Biochemist: Which surface of the target, a bacterial isopentenyl-diphosphate Delta-isomerase, does this nanobody cover?

Target: MSERLITAIDERGDVYPVGKLEAHRRALPHLAISVFVFRGGQTLLQRRAPGKYHSPGQWANACCSHPDWQEAIATCAARRLREEMGLELPLTPAAVMDYRAEVGGGLVENERVHFFAADWPTPAPTVAPDPEEVDAYRWVDVTTLREEVAMNPDAFTPWLRIYLARAGETGIERLRASV

Starting nanobody: EVQLQASGGGLVQAGGSLRLSCAASGRTLSRYIVAWFRQAPGKEREFVTAINSSGGYTSYTDSVKGRFTISRDNAKNTVYLEMNSLKPEDTAVYYCATQDKNSRYFSFRDPEGYYWGQGTQVTVSS

The two are predicted to dock like this:
């Protein structure tokens, strides 16, 4: 099978195509998107399907992915949310954050992440996960999510843990710990 | 109000075939995940198979892979389970279930998060 090309970033800040596995194996900086969906004080989580290459069976936010080469960031966010969760929602761009994390199997995420937020609409749609990508979903209060991550971090993807720990850098106020 | 009715059960010899139907009223199933579960006497309900809203993705428990096929007919608002090469171990009440959109939690293989219909008895004799 051909490897999908994603968007890597060189030392000068210029973009170039690279194979997805190669980027993660070599820890090459690359573009990513991350979508949080909110319903009041709740956010939507997905559990990664057991067949996923890295972080299988771990809980993540609604959608995280990599733009294909030459794909616009906002286009990727909308496309992948639809593909993984069956949702077509207006997405509000938020901040951009760089992070690096080991994700198992000798692979590294070294990402420039563009964050997006979405509000749960009225009338409510139905979450329609693709079982090849997502085997479960749940709504959780953000406060409760922070407690769950603190008590059982291994149940959550490395990137969700990072996003919550660095919530102020995401540009999504609803993720901040505020009681 | 959503109502699901499983039908098509009965007594069949080992090696035989049956086709179960799950018809719905009060909900258009084409927008929802539908699953079959079964419950043998003295056991908990177990996952058999599920089909997503598009019909392009299916999942099966290992013991029925290659023998059972789930499909949907959106024009009839009906989901089917084709059961071939039936074994005595397949004897159970078979339930169809659909995604409960109001639940805070859903998993394809977990009975929690589904809305349930009435079951149909399948008995496979040796």
């Amino acid at each position: 099978m051909s490897e999908r090309l994603i968007t890597a970033i060189d030392e000068r800040g210029d973009v170039y195509p690279v194979g997805k596995l190669e980027a993660h194996r070599r820890a090459l900086p690359h573009l990513a998107i991350s979508v949080f969906v909110f319903r009041g004080g709740q956010t939507l989580l997905q559990r990664r399907a057991p067949g996923k290459y890295h972080s299988p069976g771990q809980w993540a936010n609604a959608c995280c992915s990599h733009p294909d080469w030459q794909e616009a960031i906002a286009t990727c966010a909308a496309r992948r949310l639809r593909e993984e969760m069956g949702l077509e929602l207006p997405l509000t761009p938020a901040a951009v954050m760089d992070y690096r994390a080991e994700v198992g199997g000798g692979l590294v995420e070294n990402e420039r992440v563009h964050f997006f937020a979405a509000d749960w609409p009225t009338p409510a749609p139905t979450v329609a996960p693709d079982p090849e990508e997502v085997d479960a979903y749940r709504w959780v209060d953000v406060t409760t999510l922070r407690e769950e991550v603190a008590m059982n971090p291994d149940a959550f993807t490395p990137w969700l843990r990072i996003y919550l720990a660095r919530a102020g850098e995401t540009g999504i106020e609803r993720l901040r710990a505020s009681v | 109000e959503v109502q699901l009715q499983a039908s098509g059960g009965g007594l069949v010899q080992a090696g035989g075939s049956l086709r179960l139907s799950c018809a719905a009223s009060g909900r258009t199933l084409s927008r929802y995940i539908v699953a079959w579960f079964r419950q043998a006497p003295g056991k908990e309900r177990e996952f058999v198979t599920a089909i997503n809203s598009s019909g392009g993705y299916t999942s099966y428990t290992d013991s029925v892979k290659g023998r059972f096929t789930i499909s949907r007919d959106n024009a009839k608002n009906t989901v089917y389970l084709e059961m071939n090469s039936l074994k005595p171990e397949d004897t159970a009440v078979y339930y169809c279930a659909t995604q409960d959109k109001n639940s805070r939690y859903f998993s394809f293989r977990d009975p929690e998060g589904y809305y349930w219909g009435q079951g149909t008895q399948v008995t496979v004799s040796s």

Structural biologist: Mainly a proline-rich loop, T126 to V134, and the following strand, D135 to W139. The binder's CDR3 runs along that strand, while CDR1 and CDR2 meet the loop. Numbering is sequential along each chain, not an antibody scheme. All structures and outcomes here are computed predictions, untested by experiment.

Biochemist: Take that design as the baseline. Suppose F108I were present in CDR3. Would it be expected to bind more poorly?

Structural biologist: Yes, far more poorly, by prediction. F108 rests against the target's P129, P131 and D135, and forms a backbone hydrogen bond with D135. The mutant cannot be placed reliably. Branched isoleucine probably cannot replace a flat ring against prolines.

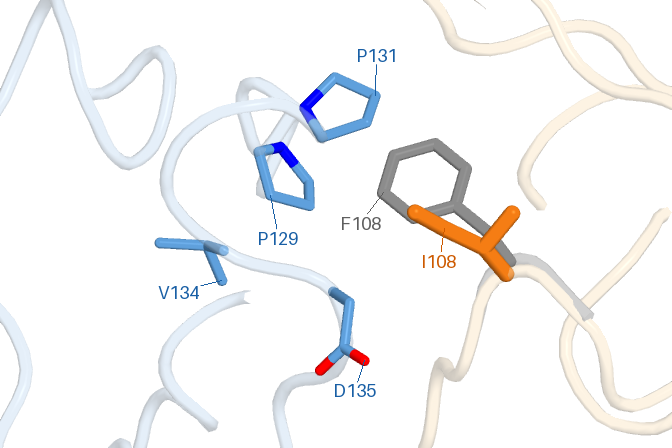
F108I near target P129, P131, V134 and D135, with the old side chain gray, the new orange and target residues blue. In every panel, a dashed line is a polar contact in that particular model; the description keeps to bonds found in a majority of the models.

Biochemist: Is S103D, also in CDR3, worth synthesizing if my goal is higher predicted affinity?

Structural biologist: No, predicted binding is much worse. S103 has no consistent target contact, yet with aspartate no dependable pose emerges. The contacts don't explain this; the charge might disturb CDR3's shape.

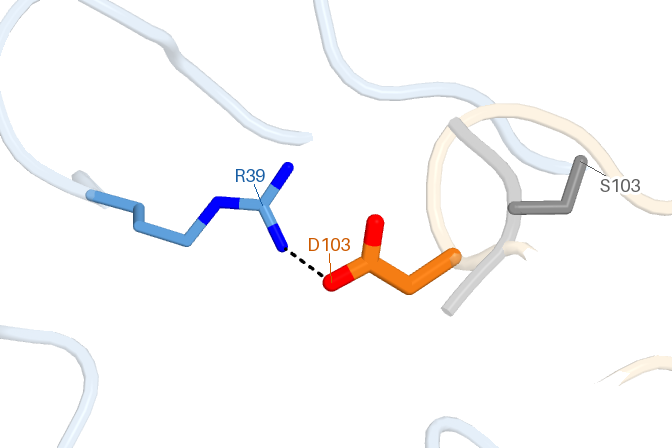
S103D with target R39.

Biochemist: With Y57G in CDR2, does the binder become less sticky?

Structural biologist: No, it is predicted to be stickier. Y57 lies against the target's D130, P131 and E132, whereas glycine only grazes D130 and P131. Elsewhere, binder K101 gains a hydrogen bond to the target's A124 backbone, and binder Y105 reaches target W59. Losing the ring may let the binder settle better. This mutant becomes the baseline.

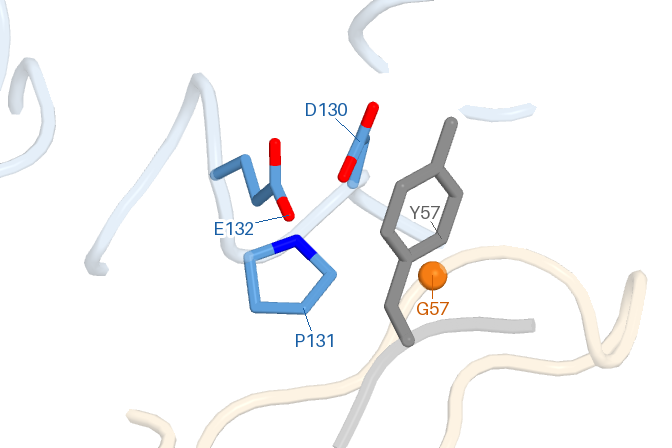
Y57G beside target D130, P131 and E132.

Biochemist: I need something at least as good as that baseline. Does Y105L in CDR3 clear the bar?

Structural biologist: Yes, it is predicted to match it. Y105 contacts the target's W59 and R138; leucine keeps only R138, which may suffice. Binder K101 loses its new bond, while binder R104 is no longer near the like-charged target R39. Without a gain, tyrosine stays.

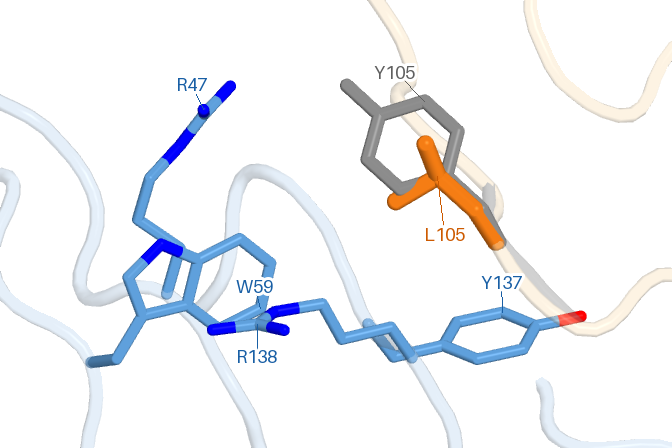
Y105L among target R47, W59, Y137 and R138.

Biochemist: Estimate whether I33T in CDR1 improves, impairs or maintains binding.

Structural biologist: It is expected to maintain it. The smaller, polar threonine gives up I33's contact with target P129, and the binder's K101 bond goes too. Binder F108 picks up target D130, perhaps compensating. The baseline stands.

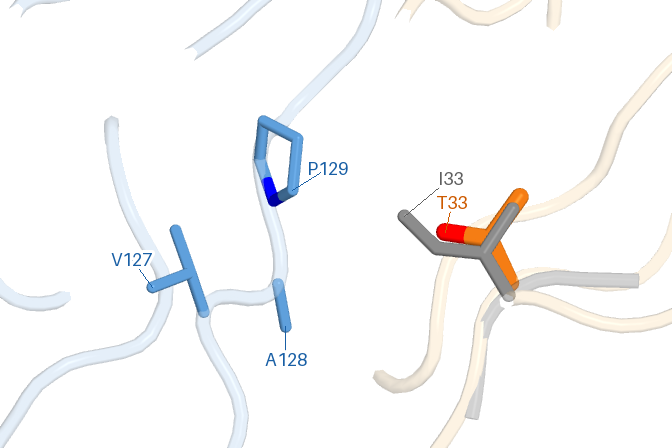
I33T beside target V127, A128 and P129.

Biochemist: What does F106V in CDR3 do to binding?

Structural biologist: It sharply weakens predicted binding. Both residues touch target Y137 and make a backbone hydrogen bond with it. The binder's K101 bond and R104's proximity to target R39 disappear, but Y105L loses those harmlessly. So the contacts leave this unexplained, though valine plausibly covers Y137 less well than a ring.

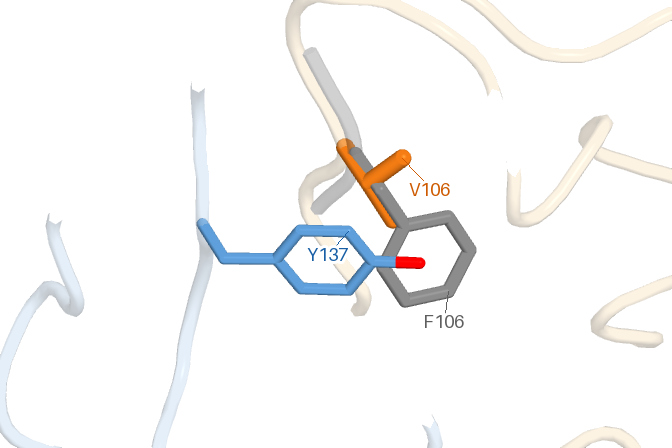
F106V against target Y137.

Biochemist: Suppose T58W were present in CDR2. Would that make a poorer binder?

Structural biologist: No, it is modelled as about equally good. Either residue only brushes the target's P131 and E132, so the added bulk apparently finds little to grip. The binder's K101 bond is again lost, and threonine stays.

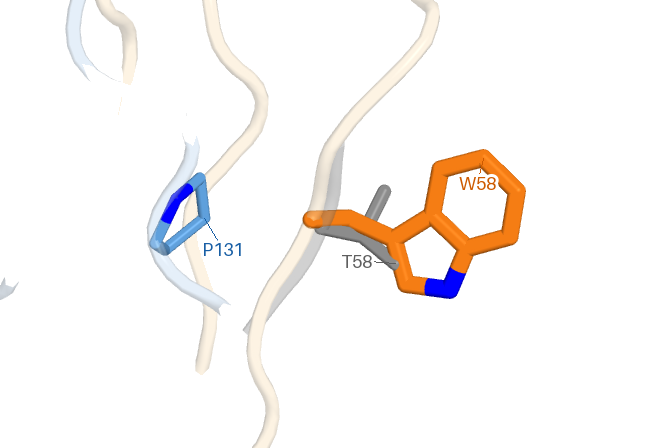
T58W near target P131.

Biochemist: Is Y105W worth making if I want a gain in predicted affinity?

Structural biologist: No, it is predicted to bind worse. Tryptophan keeps tyrosine's contacts with target W59 and R138. Binder I33 gains target A128, and binder K101 loses its bond. None of that clearly explains the drop; the larger ring may fit awkwardly.

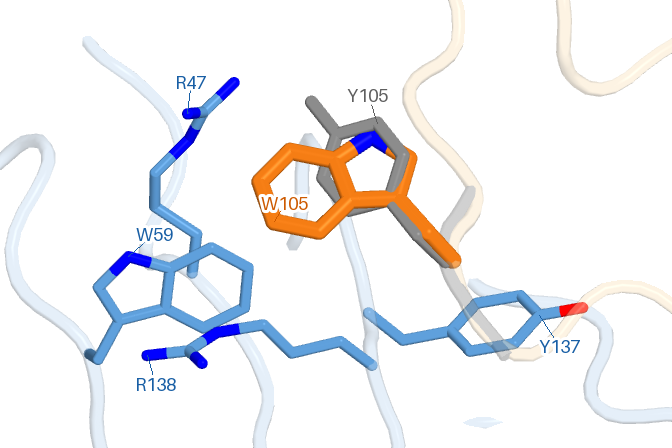
Y105W among target R47, W59, Y137 and R138.

Biochemist: Does Q99L in CDR3 make the binder less sticky?

Structural biologist: Yes, that is the prediction. Q99 hydrogen-bonds to the target's V127 backbone and to Y137. Leucine still touches Y137, but its side chain can make neither bond, which likely outweighs binder I33 gaining target A128.

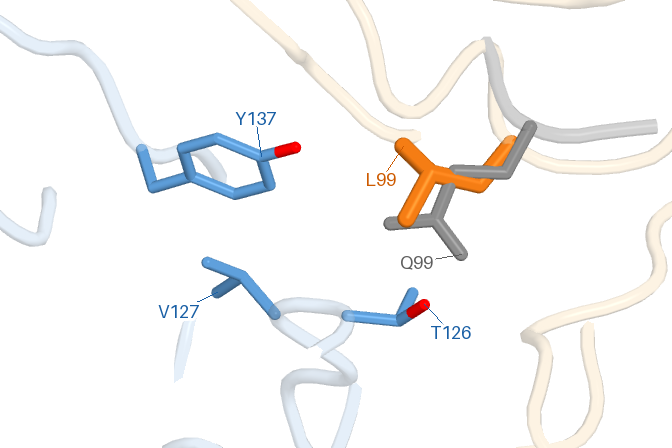
Q99L beside target T126, V127 and Y137.

Biochemist: Does F108D at least equal the baseline?

Structural biologist: No, it is predicted to fall far short, with no trustworthy pose. Aspartate removes the ring from the target's P129 and P131 and would put negative charge near its D135. Since uncharged isoleucine also fares badly, the missing ring is the likelier common cause.

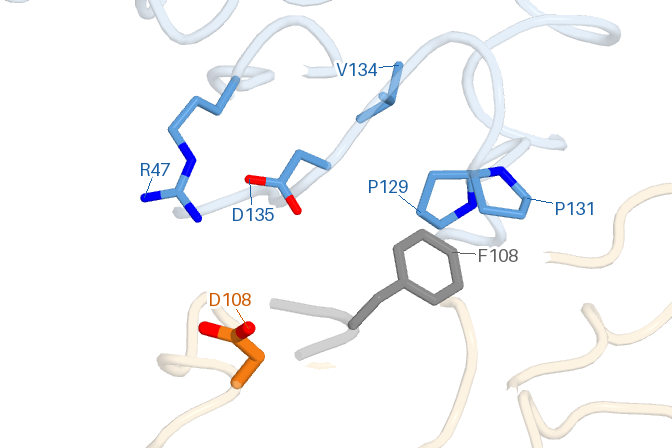
F108D, laid onto the earlier design's pose, with target R47, P129, P131, V134 and D135.

Biochemist: Would you expect Y105T to improve, impair or maintain binding?

Structural biologist: It is predicted to impair it. Threonine keeps target R138 but loses W59, with the same shifts at binder I33 and K101 as tryptophan. Leucine loses W59 without penalty, so threonine may simply be too short or polar to cover R138 well.

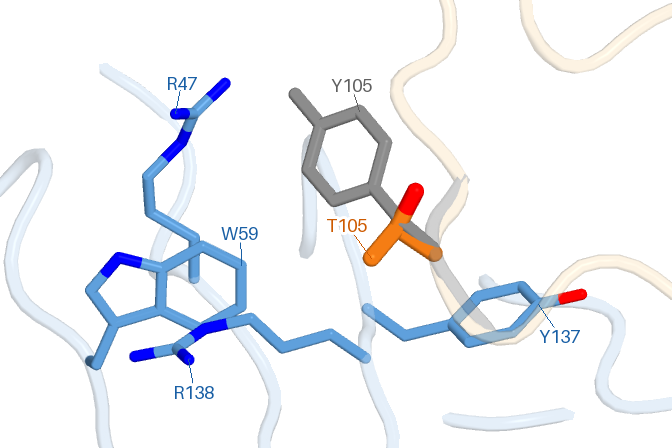
Y105T among target R47, W59, Y137 and R138.

Biochemist: What does S107P in CDR3 do?

Structural biologist: It greatly weakens computed binding. S107 hydrogen-bonds to target R47. With proline, the binder adopts a different pose, where this residue only skims the target's R138 and E148. Proline lacks the hydroxyl and constrains the backbone, probably spoiling CDR3's fit along the strand.

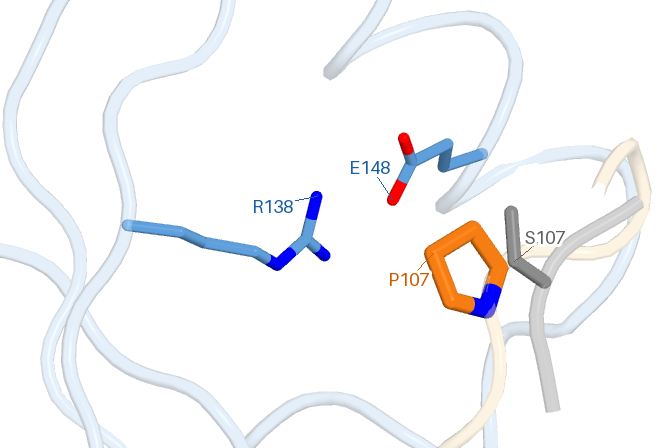
S107P with target R138 and E148, the old binder laid onto the new pose.

Biochemist: Suppose Y105M were present. Would binding suffer?

Structural biologist: No, it is expected to hold steady. Like leucine, methionine retains target R138 and lets go of W59. A fairly long, nonpolar side chain seems enough, presumably lying along the arginine's hydrocarbon stem. The baseline keeps tyrosine.

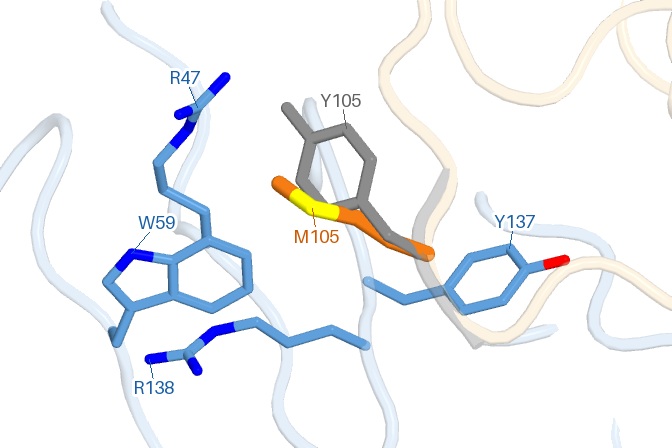
Y105M among target R47, W59, Y137 and R138.

Biochemist: Is G55S in CDR2 worth synthesizing?

Structural biologist: Yes, it is predicted to bind more tightly. G55 has no lasting target contact, and serine just grazes target D130, so the benefit looks indirect. Binder N52 trades contact with target P131 for a hydrogen bond to the A128 backbone. Binder I33 gains target A128, binder K101 swaps its bond for contact with target T126, and binder Q99 loses its bond to target Y137. Serine may steady CDR2 against the loop. This is the new baseline.

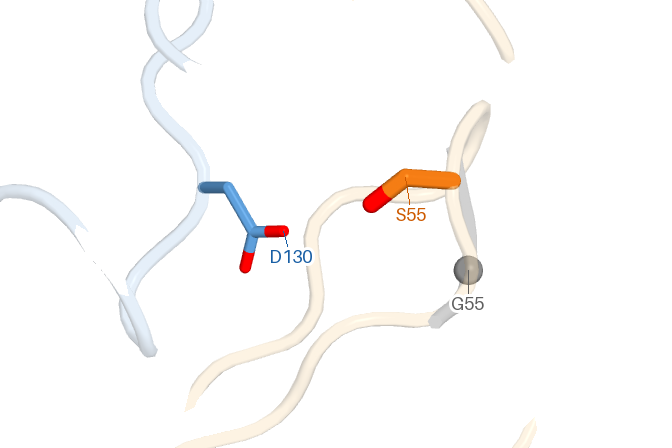
G55S near target D130, the old binder laid onto the new pose.

Biochemist: With S107K, does the binder become less sticky?

Structural biologist: Yes, much less, in the prediction. In this baseline, S107 only lightly touches the target's R47, D135 and A136, yet the lysine mutant has no credible pose. A long, positive side chain may be crowded there and repelled by R47.

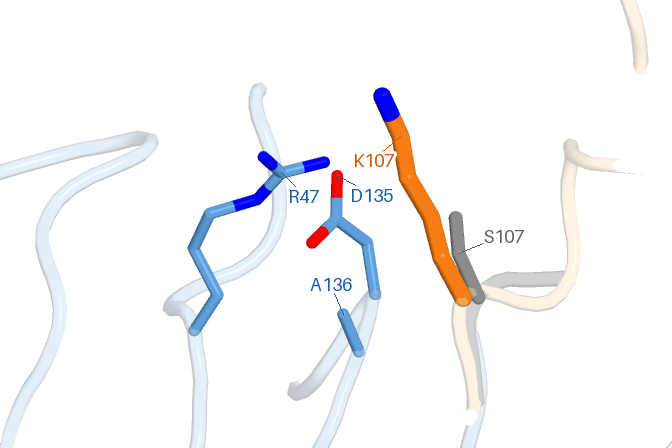
S107K beside target R47, D135 and A136.

Biochemist: Does Y32F in CDR1 meet the baseline's standard?

Structural biologist: Yes, it is predicted to match it. Both rings lean on target T126, suggesting the hydroxyl is dispensable. With no gain, tyrosine stays.

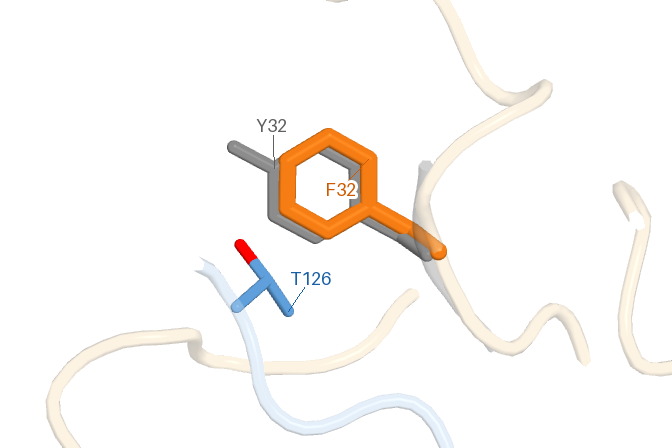
Y32F against target T126.

Biochemist: Which design comes out best overall?

Structural biologist: The one carrying Y57G and G55S. Its predicted binding is far better than the start's, and its interface is modelled with confidence.

Final nanobody: EVQLQASGGGLVQAGGSLRLSCAASGRTLSRYIVAWFRQAPGKEREFVTAINSSSGGTSYTDSVKGRFTISRDNAKNTVYLEMNSLKPEDTAVYYCATQDKNSRYFSFRDPEGYYWGQGTQVTVSS

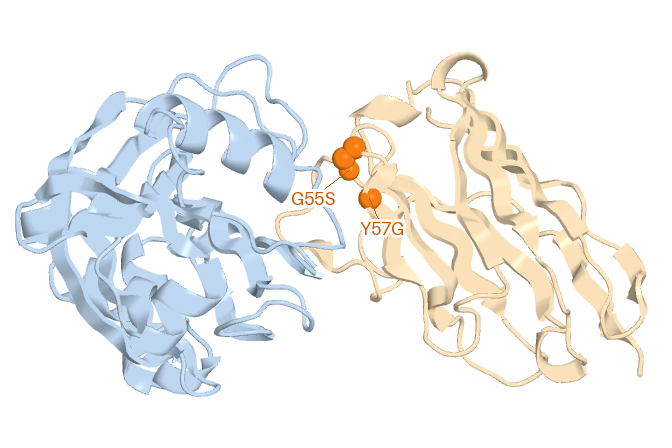
The whole final complex, target pale blue and binder pale orange, with side chains that differ from the start as orange spheres.

Biochemist: So what does this target want from a binder?

Structural biologist: The predictions favor a CDR3 that pairs with the target's strand, through backbone hydrogen bonds from binder R104, F106 and F108 to target W139, Y137 and D135. They favor aromatic rings at binder 106 and 108, against target Y137 and the loop prolines, with a small serine between them. Binder 99 prefers a polar glutamine that can bond to the target's V127 backbone. Binder 105 accepts tyrosine, leucine or methionine against target R138.

In CDR2, the predictions favor glycine at 57 and serine at 55, with N52 bonding to the backbone of target A128 and P129. Binder positions 32, 33 and 58 tolerate the substitutions tried.

The binder changes they disfavor most are replacing the rings at 106 or 108, proline or lysine at 107, and aspartate at 103. Leucine at 99 and tryptophan or threonine at 105 carry smaller predicted costs, but are also best avoided.